Nanobody design against a chagasin domain protein from Rhodocyclales

The site on this target, a proteinase inhibitor I42 chagasin domain-containing protein from Rhodocyclales, posed a problem of mixed chemistry. Its strands and loops placed nonpolar side chains among arginines and exposed backbone groups, so a binder had to cover greasy surface while leaving the polar groups with partners.

Target sequence: MPHQRLASDIGQTCRIALPSYPGSGATWYVDSAHAPIRITLEETLPEAGRLRAGSQVFALIGDIAGDYELRFVLKRAWHKEIRNSRRIVLQVRQATLGGGGH

Starting nanobody: QVQLQESGGGLVQPGGSLRLSCTASESIFNLLFMGWYRQISGKERELVARIVPEDGVADYSDSVKGRFTITRDNTKNTVYLQMNSLKRGDTAVYYCNAEPILVNRGGNIWGQGTQVTVSS

Predicted complex (target, then binder):
């Protein structure tokens, strides 16, 4: 499965958007252990038009440096069927002092 | 930085067909959407079609439904716009667009555009 790699500093909010499917009744859920990553669903409706796909926006905040694999699954609340999945690898980095440049 | 390269525009008679291509410089699985906008001379840029690259769900503007089809090829990081039954009103510069999945690190990414002219 393809996966996405992201990096952030400790305490930095990283936001991802996953495509939503309002007509299907399915939504995205976190389907993995994710401590110490704090994950908050922040919904965003489509900006304009009558497009079917919108997005679910998740905020991710890591408090401990490390590499973390997060799995999101698209499913209906009462169903076992996973309709889609997305794997995210989040690298949380200790910020460096001084000229630890970019 | 993702870069987009469009191709496939040109001159065609009414009723004809063209296929536009847009290739992304990196994996399209890192994108929320890819799609096509167009700018008709004297008008604002408008959405034509977009696709969720991962699972292929597509949306279309009302003006092109039934005539245009957006598809993807994940192995080539490419989306296509098949344009059938072209009308003079489809004459425009067509722009490829990509929306990154990482919201706070990216904005919309645009190609340079490709001209489509429908004229007899």
């Amino acid at each position: 499965m393809p996966h996405q790699r992201l990096a952030s500093d400790i305490g930095q909010t990283c936001r991802i958007a996953l495509p939503s499917y309002p007509g299907s009744g399915a939504t995205w859920y976190v389907d993995s252990a994710h401590a110490p990553i704090r994950i908050t669903l922040e919904e965003t409706l489509p900006e304009a038009g009558r497009l079917r796909a919108g997005s679910q926006v998740f905020a991710l905040i890591g408090d401990i440096a490390g590499d973390y694999e997060l799995r999101f699954v698209l499913k209906r609340a009462w169903h076992k069927e996973i309709r889609n999945s997305r794997r995210i690898v989040l690298q949380v980095r200790q910020a460096t002092l001084g000229g630890g440049g970019h | 930085q993702v870069q987009l390269q469009e191709s496939g525009g040109g001159l065609v008679q009414p009723g004809g067909s063209l296929r536009l291509s847009c290739t992304a410089s990196e994996s399209i699985f890192n994108l929320l959407f890819m799609g096509w906008y167009r700018q008709i001379s004297g008008k604002e840029r408008e959405l034509v079609a977009r696709i969720v690259p991962e699972d292929g769900v597509a949306d279309y503007s009302d003006s092109v439904k039934g005539r245009f089809t957006i598809t993807r090829d994940n192995t080539k990081n490419t989306v296509y716009l098949q344009m059938n039954s072209l009308k003079r009103g489809d004459t425009a510069v067509y722009y490829c667009n990509a929306e990154p999945i990482l919201v706070n690190r990216g904005g919309n990414i645009w190609g340079q555009g490709t001209q489509v002219t429908v004229s007899s």

Every structure and outcome here was computed, and none came from experiment. Residues are numbered sequentially along each chain, without an antibody numbering scheme.

In the starting model, CDR3 ran along target Arg15 to Ala17, and CDR1 lay over target Pro2, Ala17 to Pro19 and Ala53. CDR2 reached target Pro19, Tyr21, Arg86 and the loop from Leu51 to Ala53. Each design made substitutions in the reference, meaning the best nanobody up to that point.

Design 1. Arg50Lys, Ile101Phe and Leu102Lys together were inferior to the starting reference by the score. Binder Arg50 had hydrogen-bonded to the backbone of target Ala53, Ile101 had paired backbones with target Ala17, and Leu102 had rested on target Leu6. The variant could not be placed reliably, so its contacts were unknown and no single substitution could be blamed.

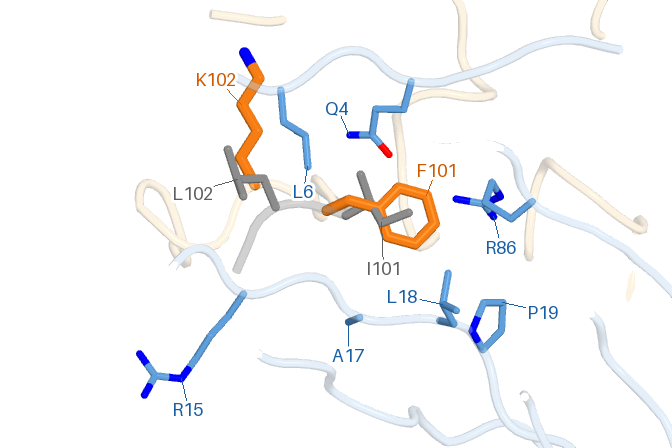
Ile101Phe and Leu102Lys are overlaid on the reference pose near target Gln4, Leu6 and Ala17, with old side chains gray, new ones orange and target residues blue. Here and below, any dashes link polar atoms that lie close in one sampled model; some don't hold up in repeat predictions, and the text doesn't count them.

Design 2. Val57Asp, Asp59Ser and Ile101Ala gave a predicted loss. In the reference, binder Val57 touched target Tyr21, Asp59 bonded to the backbone of target Arg52 and Ala53, and Ile101 touched target Gln4. No dependable pose emerged, though reduced nonpolar surface and the missing carboxylate at position 59 were both plausible causes.

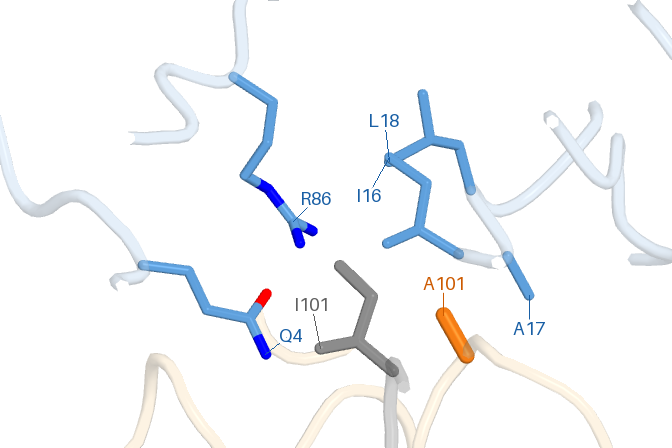
Ile101Ala is overlaid on the reference pose beside target Gln4, Ile16 and Ala17.

Design 3. Asp55Glu was superior by the score and was carried forward. The aspartate had packed against target Tyr21 and hydrogen-bonded to it. Glutamate kept both interactions and added a hydrogen bond to target Asn84, probably because its extra methylene let the same charged group reach farther.

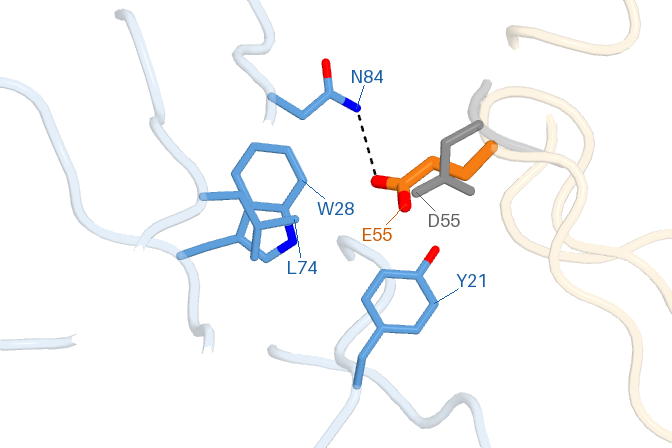
Asp55Glu is shown with target Tyr21, Trp28, Leu74 and Asn84.

Design 4. Asp59Ile produced a large predicted loss. Binder Asp59 had lain against target Leu51 and Arg52 while hydrogen-bonding to the backbone of Arg52 and Ala53. With isoleucine, the nanobody's position became uncertain. A hydrocarbon side chain cannot accept hydrogen bonds, which suggested that this loop needed a polar partner despite its exposed leucine.

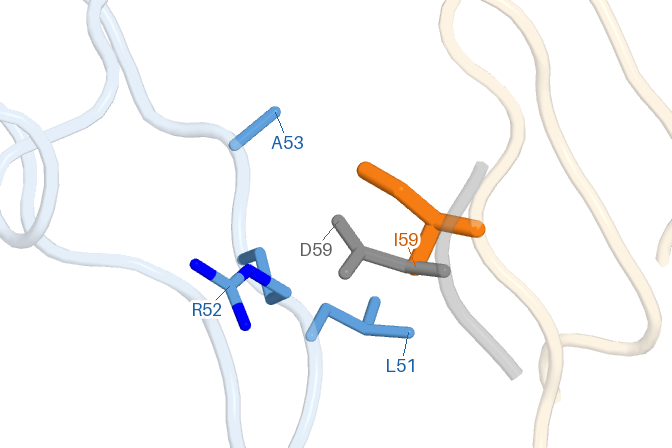
Asp59Ile is shown beside target Leu51, Arg52 and Ala53.

Design 5. Arg50Lys on its own was inferior to the reference by the score. The arginine's hydrogen bond to the backbone of target Ala53 gave way to lysine packing against target Leu51, and binder Glu54 lost a hydrogen bond to target Asn84. Since the charge was conserved, the reach and geometry of the guanidinium group seemed to matter.

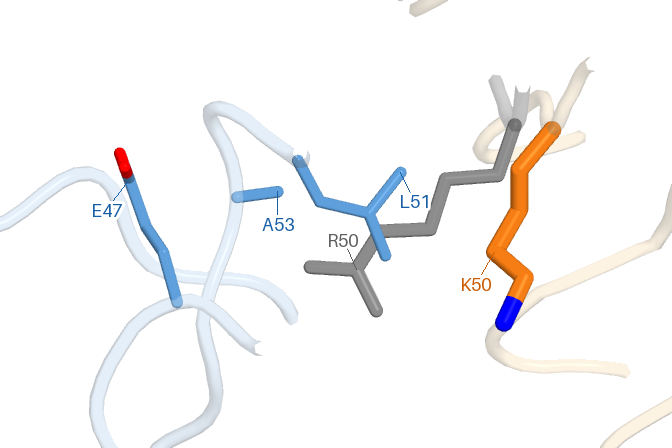
Binder Arg50Lys is shown with target Glu47, Leu51 and Ala53.

Design 6. Phe29Leu with Val103Leu brought a predicted gain, and both entered the reference. Binder residue 29 stayed against target Pro2, while its backbone hydrogen bond moved from target Gln4 to Arg86. Leu103 kept the backbone pairing with target Arg15 and the packing against Arg15 and Ala17, but exchanged target Ile16 for target Val57. The longer side chain may have covered the strands better, although neither substitution was tested alone.

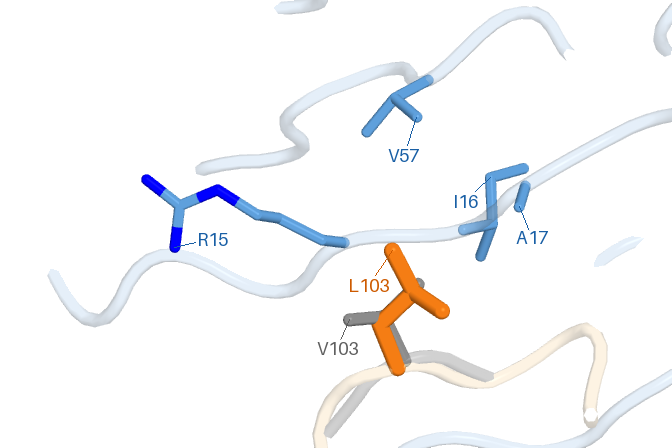
Val103Leu is shown against target Arg15, Ile16, Ala17 and Val57.

Design 7. Asp59Gly and Asn104Gln were far inferior by the score. Glycine lost the bonds to the backbone of target Arg52 and Ala53 and only grazed target Arg50 and Leu51. Binder Arg50 also lost its bond to that loop. Asn104 had bonded to the backbone of target Thr13 and Arg15, whereas glutamine merely brushed Thr13 and Cys14. Either set of missing hydrogen bonds could have accounted for the decline.

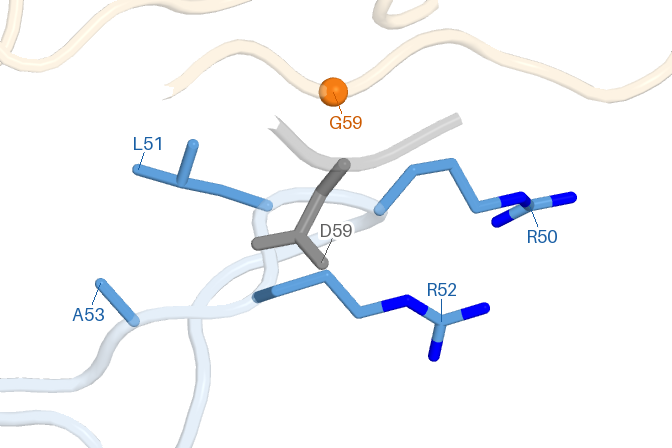
Asp59Gly is shown beside the target loop from Arg50 to Ala53.

Design 8. Glu54Asp, Ile101Val and Leu102Tyr were together superior by the score, and this design became the reference. Asp54 retained the hydrogen bond to target Asn84 and the salt bridge with Arg86. Val101 preserved the backbone pairing with target Ala17 and packed against Ile16 instead of Arg86. Tyr102 covered target Leu6 and Cys14, where leucine had covered Gln4 and Leu6. A better fit of CDR3 along the strand may have outweighed a lost hydrogen bond from binder Asn30 to target Gln4, but the credit could not be divided.

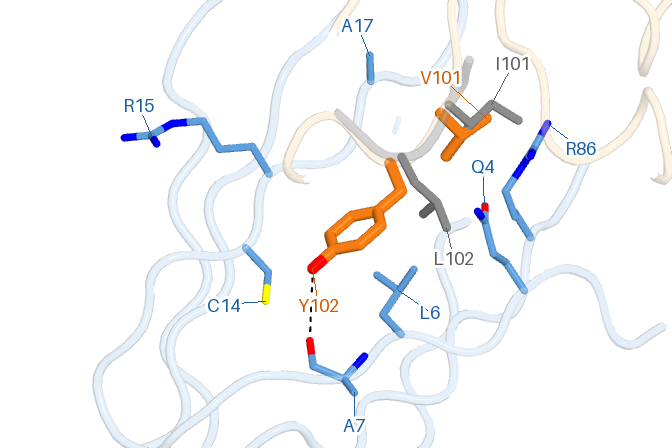
Ile101Val and Leu102Tyr are shown with target Gln4, Leu6, Cys14, Ala17 and Arg86.

Design 9. Tyr102Phe and Leu103Phe led to a predicted loss. Phe102 touched target Leu6 and Cys14 as tyrosine had. Phe103 kept its interactions with target Arg15 but gave up target Ala17 and Val57, and neighbouring binder Asn104 lost its hold on target Thr13 and Cys14. The contacts pointed toward a poorly fitting ring at 103, without excluding a role for the tyrosine hydroxyl.

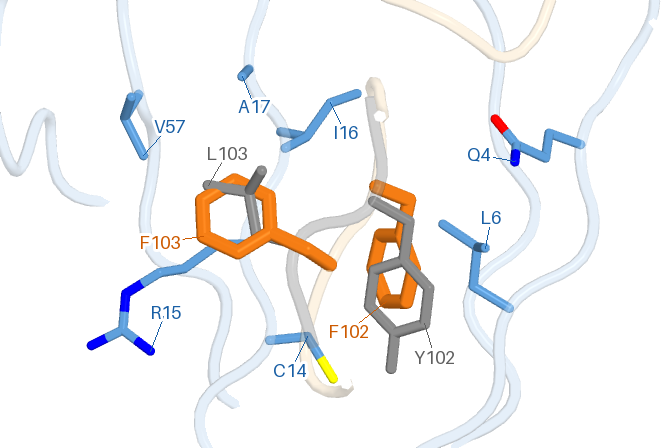
Tyr102Phe and Leu103Phe are shown with target Leu6, Cys14, Arg15, Ala17 and Val57.

Design 10. Leu32Arg was far inferior to the reference by the score. Binder Leu32 had sat against target Ala17, Leu18, Pro19 and Ser55, and the arginine variant yielded no trustworthy arrangement. This largely nonpolar patch probably offered neither room nor a countercharge for a long cationic side chain.

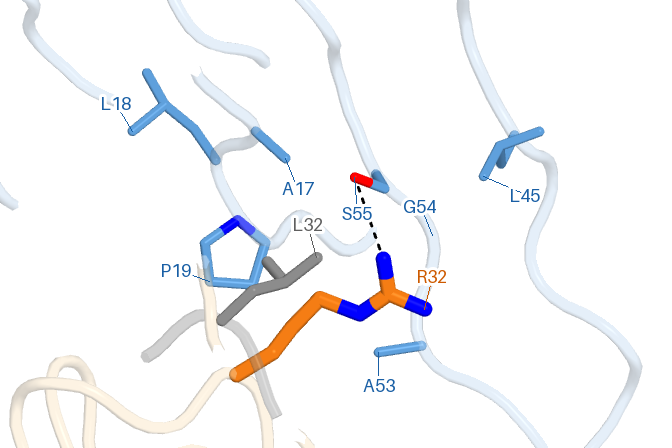
Leu32Arg is shown among target Ala17, Leu18, Pro19 and Ser55.

Design 11. Asn104His caused a large predicted loss. Asparagine had hydrogen-bonded to the backbone of target Thr13 and Arg15 and packed against Cys14, while histidine made only glancing contact with Arg15. Histidine can also form hydrogen bonds, so the size and geometry of the short amide appeared to count for more than polarity alone.

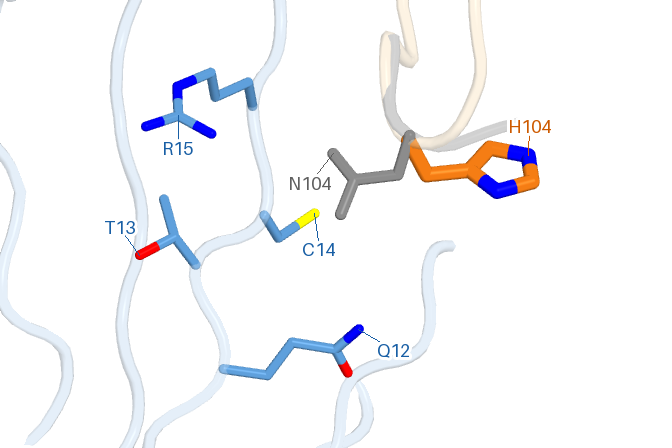
Asn104His is shown beside target Gln12, Thr13, Cys14 and Arg15.

Design 12. Leu29Phe with Leu103Tyr proved far inferior by the score. The backbone of binder Leu29 had bonded to target Arg86, and Leu103 had spanned target Arg15, Ala17 and Val57. The new complex was too uncertain to interpret. Earlier references had accommodated Phe29, so suspicion fell on the aromatic ring at 103, as in design 9, though neither design isolated it.

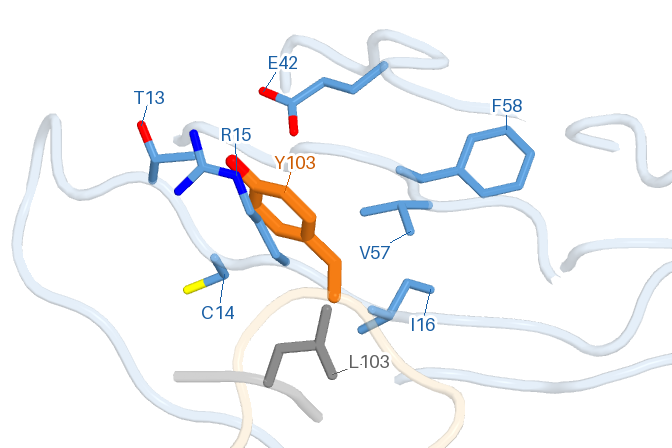
Leu103Tyr is overlaid on the reference pose near target Arg15, Ile16 and Val57.

Design 13. Glu55Tyr and Ala58Asp resulted in a large predicted loss. Tyr55 still lay against target Tyr21 but lacked glutamate's packing and hydrogen bond with Asn84. Where the backbone of Ala58 had bonded to target Arg52, Asp58 formed a salt bridge with that residue and bonded to the backbone of Ala53. Meanwhile binder Phe33, Leu47 and Val57 lost contact with target Gly54, Leu51 and Tyr21, respectively. The added charge pair apparently could not compensate for these scattered losses.

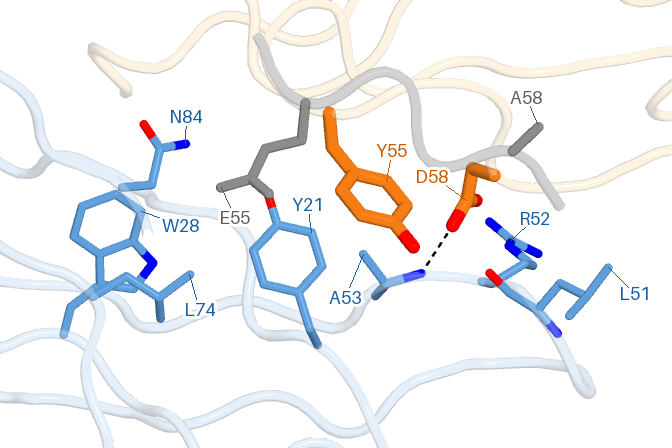
Glu55Tyr and Ala58Asp are shown with target Tyr21, Arg52, Ala53 and Asn84.

Design 14. Leu32Tyr and Phe33Thr made a design far inferior by the score. Binder Leu32 had occupied the patch around target Leu18 and Pro19, and Phe33 had covered target Ala53 and Gly54. The prediction did not settle on a reliable pose. Crowding at 32 and the removal of a broad ring at 33 were both possible explanations.

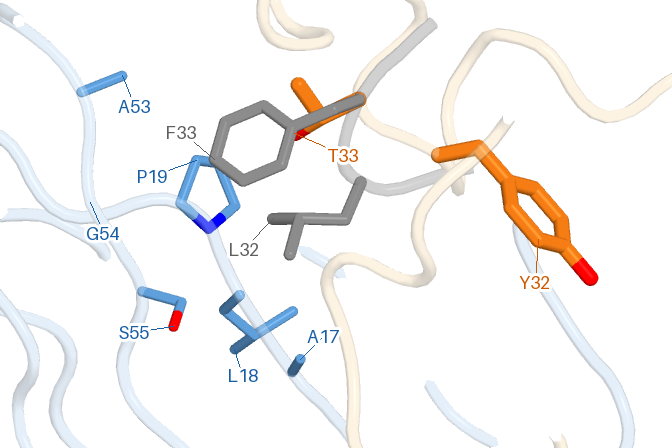
Leu32Tyr and Phe33Thr are overlaid on the reference pose near target Ala17 to Pro19 and Ala53 to Ser55.

Design 15. Pairing Phe33Thr with Asn104Phe gave a large predicted loss. The substitutions removed the ring over target Ala53 and Gly54 and the amide that bonded to target Thr13 and Arg15, and no credible new contacts could be assigned. Design 11 suggested that losing Asn104 could have sufficed, leaving the cost of Thr33 unresolved.

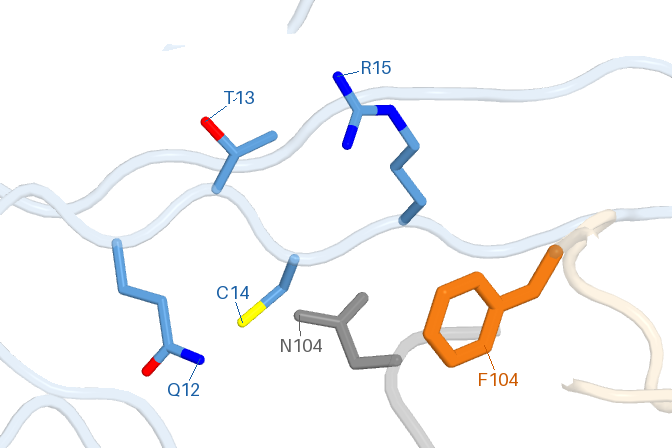
Asn104Phe is overlaid on the reference pose beside target Gln12 to Arg15.

Design 16. Asn30Leu, Arg50Ile and Val57Pro were far inferior to the reference by the score. Residue 30 remained against target Gln4. Ile50 touched target Arg50 and Leu51 but lacked the bond to the Ala53 backbone, and Pro57 only skimmed target Tyr21, where valine had contacted Tyr21 and Arg52. Binder Ala58 lost its backbone bond to target Arg52, perhaps because proline altered the local chain geometry. A new salt bridge between binder Glu99 and target Arg50 did not rescue the design.

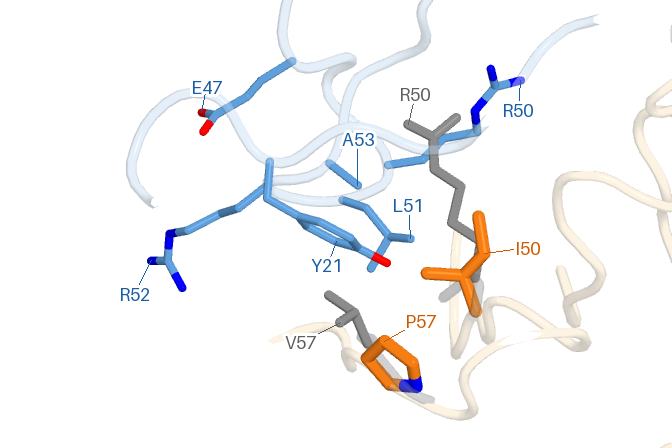
Binder Arg50Ile and Val57Pro are shown with target Tyr21 and the target loop from Arg50 to Ala53.

Design 17. Phe33Ile with Val101Thr brought a large predicted loss. Binder Phe33 had covered target Ala53 and Gly54, while Val101 had touched target Ile16 and paired with Ala17. The variant's placement was unreliable. Isoleucine may have been a poor replacement for a flat ring, or threonine's hydroxyl may have been unfavorable beside target Ile16.

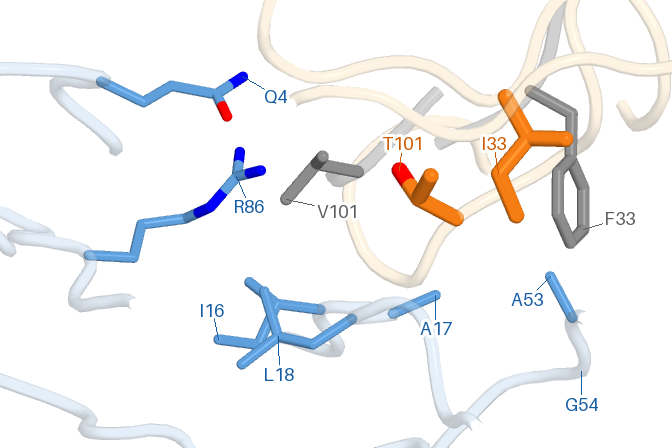
Phe33Ile and Val101Thr are overlaid on the reference pose near target Ile16, Ala17, Ala53 and Gly54.

The best nanobody overall was design 8, which carried Phe29Leu, Glu54Asp, Asp55Glu, Ile101Val, Leu102Tyr and Val103Leu. It was far superior to the start by the score, and its interface was predicted with confidence.

Final sequence: QVQLQESGGGLVQPGGSLRLSCTASESILNLLFMGWYRQISGKERELVARIVPDEGVADYSDSVKGRFTITRDNTKNTVYLQMNSLKRGDTAVYYCNAEPVYLNRGGNIWGQGTQVTVSS

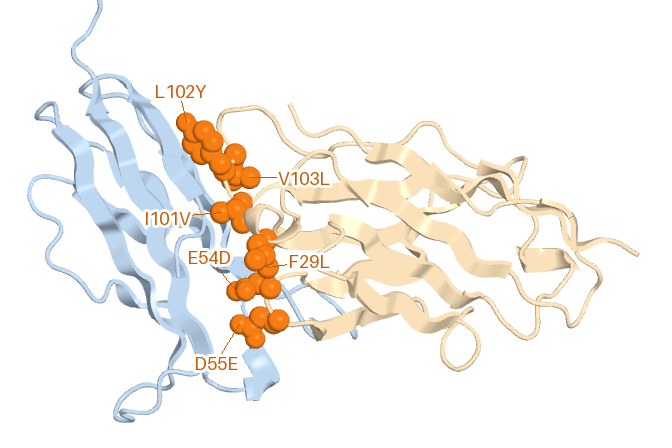
The final complex is shown with the target pale blue, the binder pale orange and the side chains that differ from the start as orange spheres.

The predictions favored a binder that satisfied the target's exposed backbone in two regions. Along target Thr13 to Ala17, this meant backbone pairing through binder positions 101 and 103, with asparagine's short amide at 104. The preferred combination placed aliphatic valine and leucine at 101 and 103, and tyrosine at 102 over target Leu6 and Cys14. At target Arg52 and Ala53, it meant arginine at binder position 50 and aspartate at 59, each supported by a single-substitution comparison.

Elsewhere, the models favored binder Leu32 on the nonpolar patch around target Pro19, and an acidic pair, Asp54 and Glu55, facing target Arg86, Asn84 and Tyr21. The longer acid at 55 was the only gain traced to one substitution. Binder Phe33 and Val57 also appeared worth keeping, though they were changed only alongside other residues.

The predictions disfavored arginine at 32, aromatic rings at 103, larger side chains at 104, and replacement of the hydrogen-bonding groups at 50 and 59. Designs that gained a salt bridge while losing established packing and hydrogen bonds showed large predicted losses.